Client: The target is an archaeal plasmid stabilization protein: MKTVKVVLSPEAEEAYKELNKKAKNSKAEKAILNSINKKTELIKENIHYGNPIPKKLIPKEYKEKYGITNLFRVKLSHYWRMLYSLVDGETKIEILAFVLDIVDHPDYNKKFGYKKK

The starting design is a 94-residue minibinder: DAIEASEEVARRLRDPSISAETRSELYSIAIDLVRRLLGQGDPRSLREARDLLREMMESSPKGRIKAYLVIQEARNGDASPEDARRLRKIAALL

Computed backbone of the complex, before any changes:
């Protein structure tokens, strides 16, 4: 049985930190934060928890920056999305769930749903 | 010593001819060296840890993810509080 660790990209970590700040005074941001924490635990229990995104639909920026070959989407509270990829960890018995982004719906659409010139 | 080993690993990572397998092994070694350099804590060791992390990030997309693993390890409390503080300062400079 392989060990699973969750690793946040700098972008995902920044989003997480901002949500932490805002959660003190916002029910919405607290719900999003709790959703992230809950879904992170579900991924550790089942690395295929997220919905797979077809390889050809993976944003070019992710492939260029992180060299990923798979991507999963997780629905969070308030229409936010968490995007992760499964990659080899520090050892052969370790798998990383590498979280590339934690985004609201407009930012998600910018990355996946709409091409801009 | 750890600084000398780190400089050698960085040199090898810059070699475009190394195999993907060798590169992956070098990342594992680099992670251990960063941990050791952080534990030493002197300014030269900390600068070398920063440089090795940067080299990993610039080496390949996989190296970038491996560097983030080490950085997050400190933030999650897997390292000593002092090492975590040192690593966070280095990560902010990257």
């Amino acid at each position: 049985m392989k060990t699973v660790k969750v690793v946040l990209s700098p972008e995902a970590e920044e989003a997480y930190k901002e949500l932490n700040k805002k959660a003190k005074n916002s029910k919405a941001e607290k719900a999003i934060l709790n959703s992230i924490n809950k879904k992170t635990e579900l991924i550790k229990e089942n690395i295929h928890y997220g919905n797979p995104i077809p390889k050809k639909l993976i944003p070019k920026e992710y492939k260029e920056k992180y060299g990923i070959t798979n991507l999963f989407r997780v629905k969070l509270s308030h229409y936010w999305r968490m995007l992760y990829s499964l990659v080899d960890g520090e050892t052969k018995i370790e798998i990383l769930a590498f979280v590339l982004d934690i985004v609201d719906h407009p930012d998600y659409n910018k990355k996946f749903g709409y091409k801009k010139k | 010593d750890a600084i000398e080993a780190s400089e050698e690993v960085a040199r090898r990572l810059r070699d475009p001819s190394i195999s993907a397998e060798t590169r992956s092994e070098l990342y594992s070694i680099a992670i251990d060296l960063v941990r050791r350099l952080l534990g030493q804590g002197d300014p030269r060791s900390l600068r070398e840890a920063r440089d090795l992390l940067r080299e990993m990030m610039e080496s390949s997309p996989k190296g970038r993810i491996k560097a983030y693993l080490v950085i997050q390890e400190a933030r999650n409390g897997d390292a000593s509080p002092e090492d975590a503080r040192r690593l966070r300062k280095i990560a902010a400079l990257l």

How does it sit on the target?

Consultant: Mostly through helix 4. Binder P61, I65, Y68 and L69 cover a largely nonpolar target surface that includes V7, P10, Y66, V87, L96 and F98. Binder R64, K66 and Q72 hydrogen-bond to the target's backbone, and R75 pairs with target E13. From helix 2, I31, D32 and R35 face target E90. These structures, and every effect on binding, are computed rather than measured.

Client: What does the first trial, R64V, do?

Consultant: It gives a predicted loss. Arginine lies against target Y66 and hydrogen-bonds to the backbone of target K65. Valine still touches Y66, but its side chain cannot make that bond, which probably contributes. Binder Y68 also loses contact with target F98.

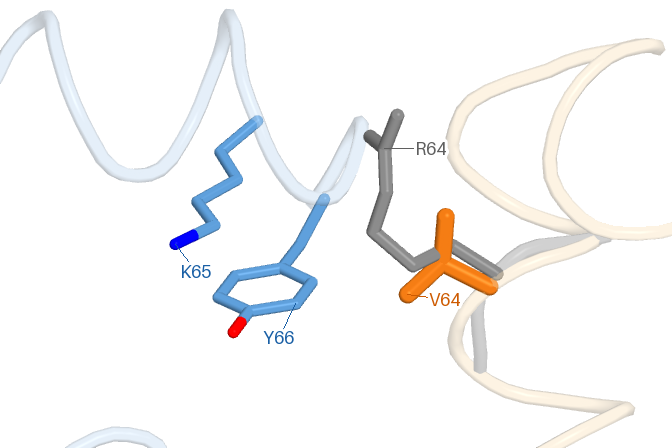
R64V beside target K65 and Y66, with the old side chain gray, the new one orange and target residues blue. Here and below, any dashes link polar atoms that lie close in one sampled model; the text goes by what most predictions agree on, which may be fewer bonds.

Client: And R75K?

Consultant: It ranks about the same, so the parent sequence stays. Lysine lies less closely against target E13, but preserves both the salt bridge to it and the proximity to like-charged target K17.

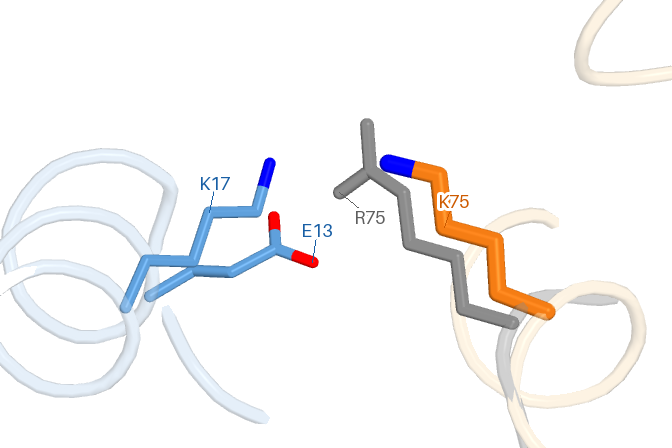
R75K with target E13 and K17.

Client: What if R75Q removes that charge?

Consultant: The prediction is again level. Glutamine only grazes target E13, giving up the salt bridge but also the repulsion from target K17. Those effects may cancel, or the position may contribute little.

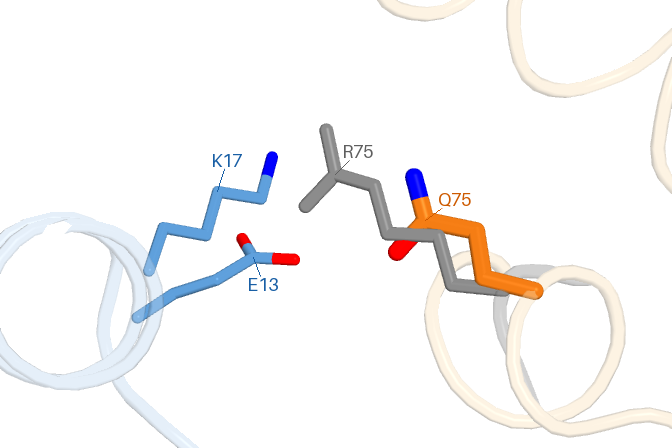
R75Q with target E13 and K17.

Client: How does K66Q fare?

Consultant: Predicted binding is essentially unchanged. Lysine's hydrogen bond to the backbone of target G89 gives way to glancing contact with target D88, G89 and E90, so that bond appears dispensable.

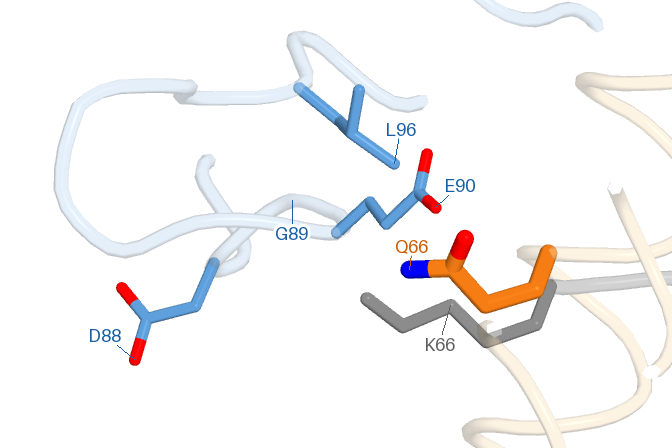
K66Q near target D88, G89, E90 and L96.

Client: And R35N, on helix 2?

Consultant: It ranks alongside the parent sequence. The shorter, neutral asparagine loses the salt bridge to target E90 and finds no lasting contact instead. Salt bridges often add little, since water also stabilizes the separated charges.

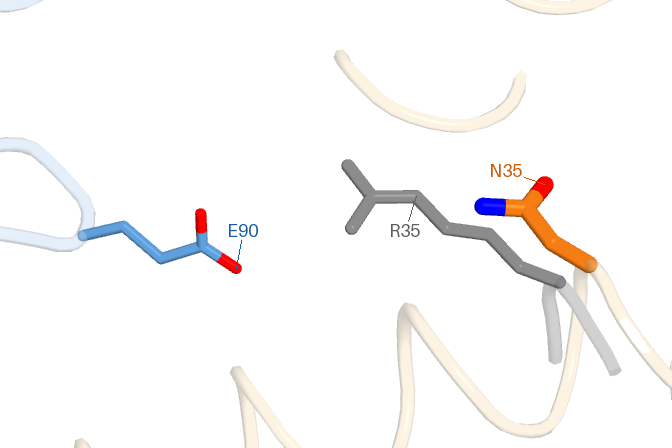
R35N with target E90.

Client: What happens with Q72L?

Consultant: There is a large predicted loss. Glutamine rests against target V7 and hydrogen-bonds to the backbone of target V6 and L8. With leucine, the binder cannot be placed reliably, so there are no new contacts to read. The missing amide plausibly helps align the helix along that strand.

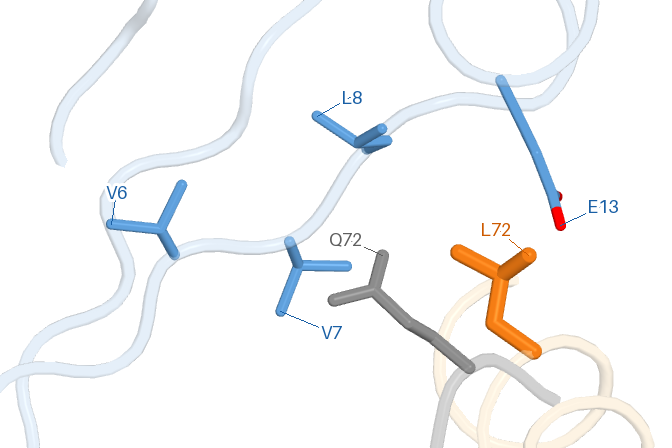
Q72L with target V6, V7, L8 and E13.

Client: What about leucine elsewhere, with K66L?

Consultant: This mutation is predicted to bind better and joins the parent sequence. Leucine trades the hydrogen bond to target G89 for packing against target G89 and E90. Since glutamine makes no difference here, nonpolar contact with the loop is a likelier cause than removal of the charge.

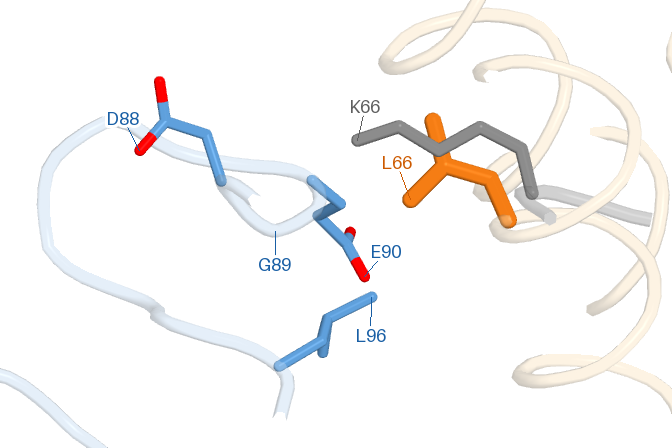
K66L near target D88, G89, E90 and L96.

Client: On that background, what does L69A do?

Consultant: The modelled interaction gets stronger, and L69A is carried forward. Leucine reaches target K5, V7 and L96, whereas alanine touches only V7, and binder E73 loses a salt bridge to target K5. Those losses don't explain the gain, though a smaller side chain might let the helix settle more comfortably.

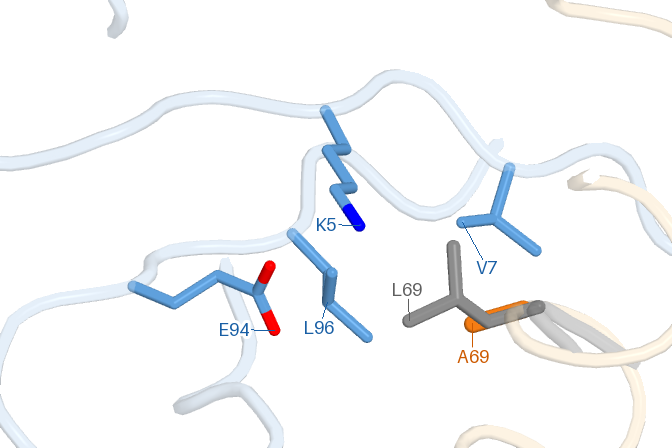
L69A among target K5, V7, E94 and L96.

Client: How about Q72M?

Consultant: It ranks lower. Methionine lies along target V6, V7 and L8, but lacks glutamine's hydrogen bond to the L8 backbone. Nonpolar contact apparently does not compensate for the amide.

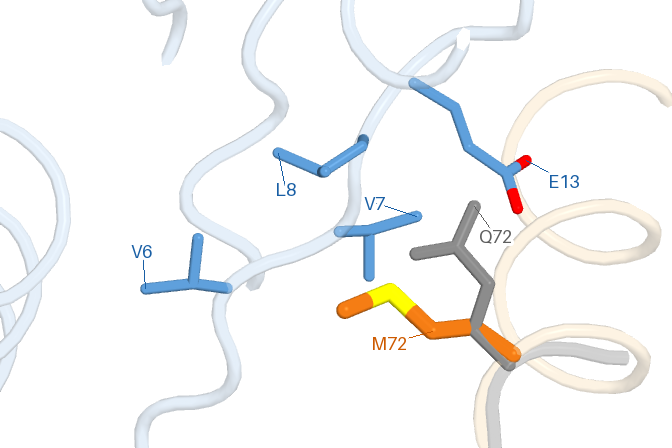
Q72M with target V6, V7, L8 and E13.

Client: And K62Q?

Consultant: The modelled interaction holds steady, and the mutation is not kept. In the parent sequence, lysine touches target V87 and hydrogen-bonds to the backbone of target D88. Glutamine maintains neither contact, suggesting that they matter little.

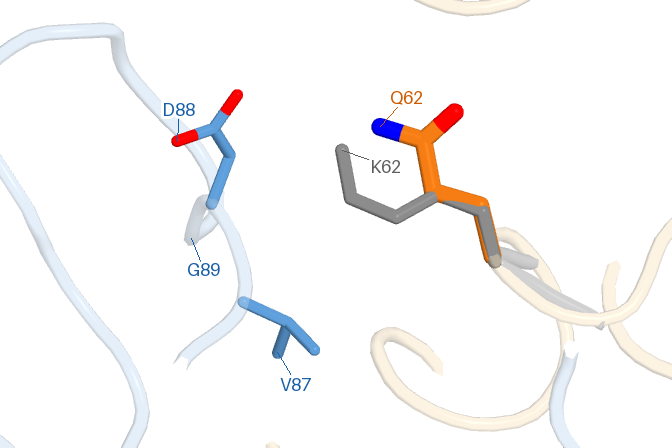
K62Q near target V87, D88 and G89.

Client: What does Q72W do?

Consultant: It is predicted to bind worse. Tryptophan contacts target V7, L8 and E13 and hydrogen-bonds to the backbone at V6 instead of L8, while binder K62 loses its contacts. A backbone bond alone thus seems insufficient, and the bulky ring may fit less well than a slim amide.

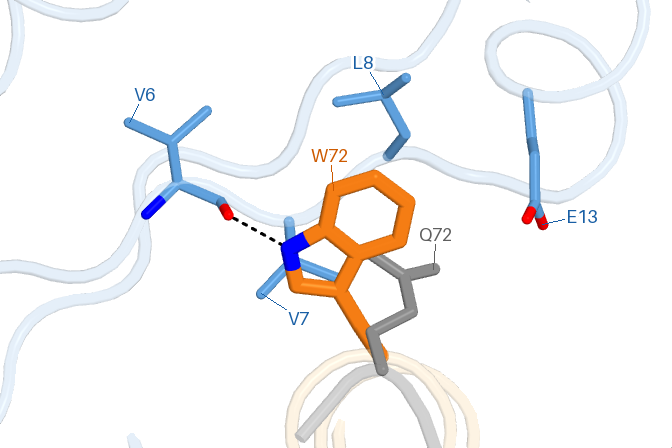
Q72W with target V6, V7, L8 and E13.

Client: What comes of I31K?

Consultant: A predicted loss. Like isoleucine, lysine touches target E90, and it adds a salt bridge there. However, it sits near positively charged target K5, binder R35 loses its own bridge to E90, and binder K62 disengages. The new charge seems to replace an existing pairing while adding repulsion.

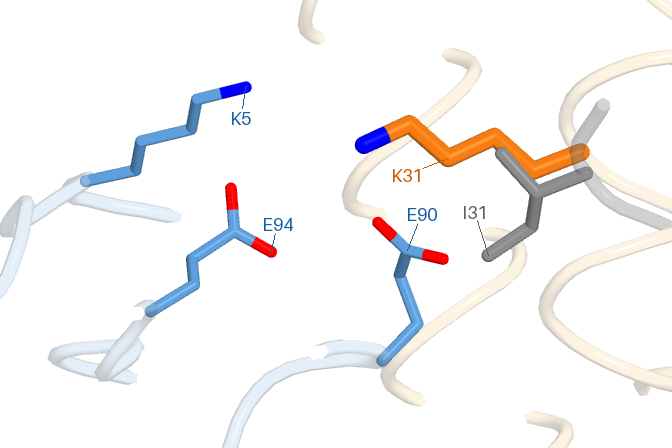
I31K with target K5, E90 and E94.

Client: And P61L?

Consultant: The modelled interaction gets much weaker. Proline nestles against target Y66 and G67, whereas leucine meets target K65 and Y66. Binder R64 and I65 both lose contact with that tyrosine, so replacing the compact, rigid ring may disturb how this end of the helix sits.

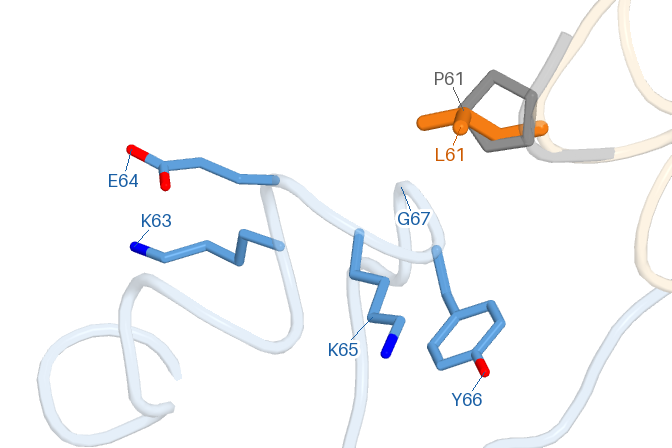
P61L beside target K63, E64, K65, Y66 and G67.

Client: How does I31H compare?

Consultant: It ranks about level, so isoleucine stays. Histidine keeps the contact with target E90 and adds a hydrogen bond to it. Binder R35 again loses its salt bridge, so that loss alone is unlikely to explain the lysine result.

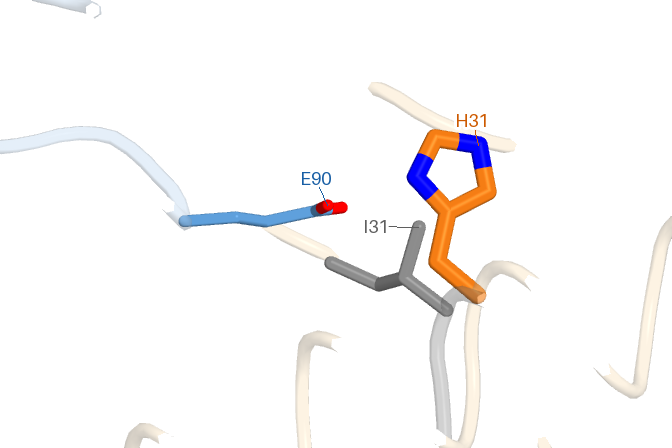
I31H with target E90.

Client: And I31R?

Consultant: This trial ranks lower. Arginine behaves much like lysine, touching target E90 and taking over the salt bridge from binder R35. It also approaches target K5, so repulsion or the longer side chain may be responsible.

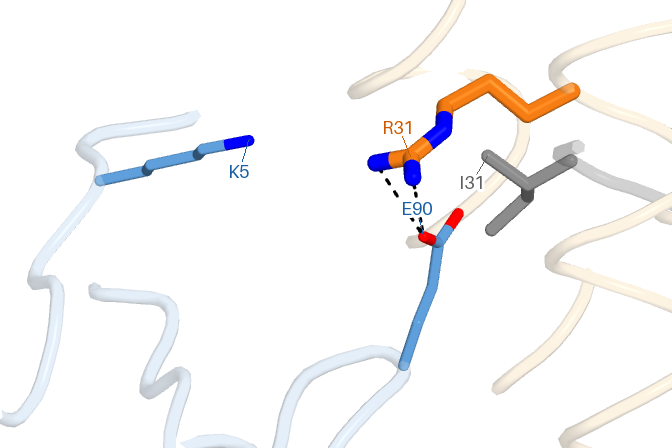
I31R with target K5 and E90.

Client: What happens with Y68V?

Consultant: It brings a predicted gain and enters the parent sequence. Valine keeps tyrosine's contacts with target P10 and F98 using less bulk. Nearby, binder R64 settles against target K65, and binder Q72 switches its hydrogen bond from the target's L8 backbone to E13. The helix may sit better, although the contacts single out no cause.

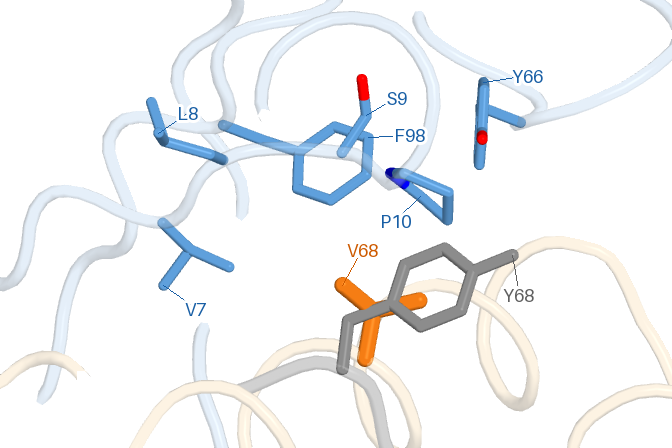
Y68V among target V7, L8, S9, P10, Y66 and F98.

Client: What about L38V?

Consultant: There is no appreciable predicted change, and leucine stays. Neither side chain at this helix 2 position makes sustained contact with the target.

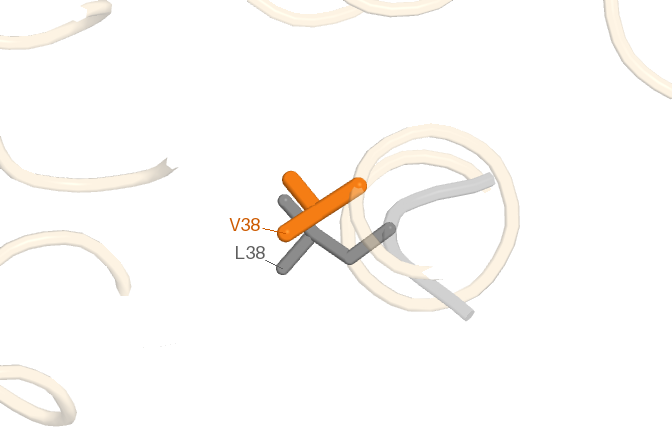
L38V, with no target residue close enough to be drawn.

Client: And I31M?

Consultant: It is predicted to bind worse. Methionine touches target E90, as isoleucine does. Elsewhere, binder Q72 switches from target E13 back to the V6 and L8 backbone, and binder E73 replaces binder D78 in pairing with target K5. These exchanges offer no clear explanation, but methionine is neutral, so charge cannot account for every loss here.

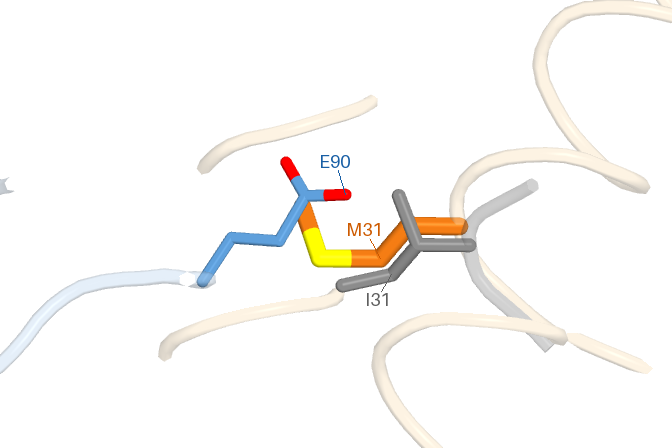
I31M with target E90.

Client: How does Q72I fare?

Consultant: It ranks far lower. Glutamine contacts target V7 and L8 and hydrogen-bonds to target E13, while the isoleucine variant has no dependable modelled arrangement. As with leucine, a branched hydrocarbon seems poorly suited to this site.

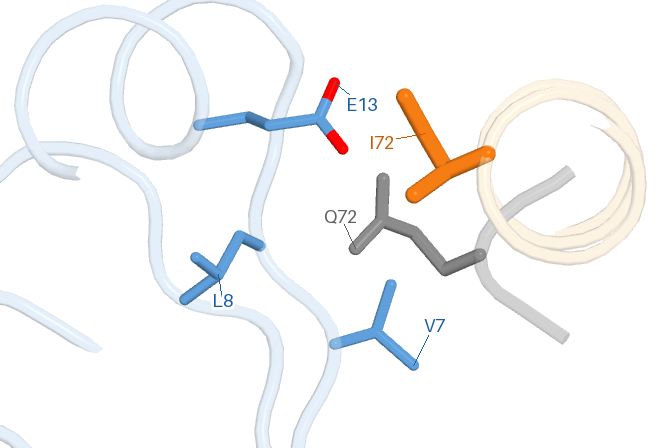
Q72I with target V7, L8 and E13.

Client: Which design is best overall?

Consultant: K66L+L69A+Y68V, which has a confidently modelled interface and is predicted to bind far better than the start: DAIEASEEVARRLRDPSISAETRSELYSIAIDLVRRLLGQGDPRSLREARDLLREMMESSPKGRILAVAVIQEARNGDASPEDARRLRKIAALL

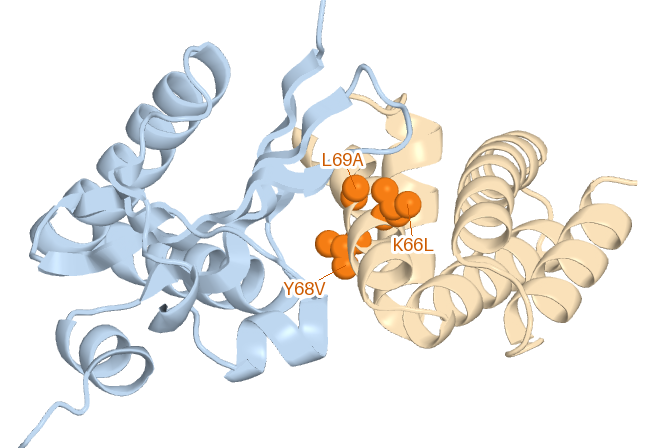
The final complex, with the target pale blue, the binder pale orange and the side chains of K66L+L69A+Y68V as orange spheres.

Client: So what does this target want from a binder?

Consultant: The predictions favor an interface carried by helix 4, with proline at 61 against target Y66 and G67, arginine at 64 reaching the target's K65 backbone, and glutamine at 72 beside target V7 and L8. Glutamine's bonding partners vary, but its slim, polar side chain outranks every replacement tried. Binder I65 contacts target Y66, V87 and F98, though no trial tests it.

Between those anchors, the predictions favor nonpolar side chains of suitable size: leucine at 66 against target G89, valine at 68 over target P10 and F98, and alanine at 69 on target V7. The charges at binder 35, 62 and 75 each appear dispensable. The changes to avoid, on these predictions, are leucine at 61, valine at 64, hydrophobic replacements at 72, and long, flexible side chains at 31, even those that form a salt bridge with target E90.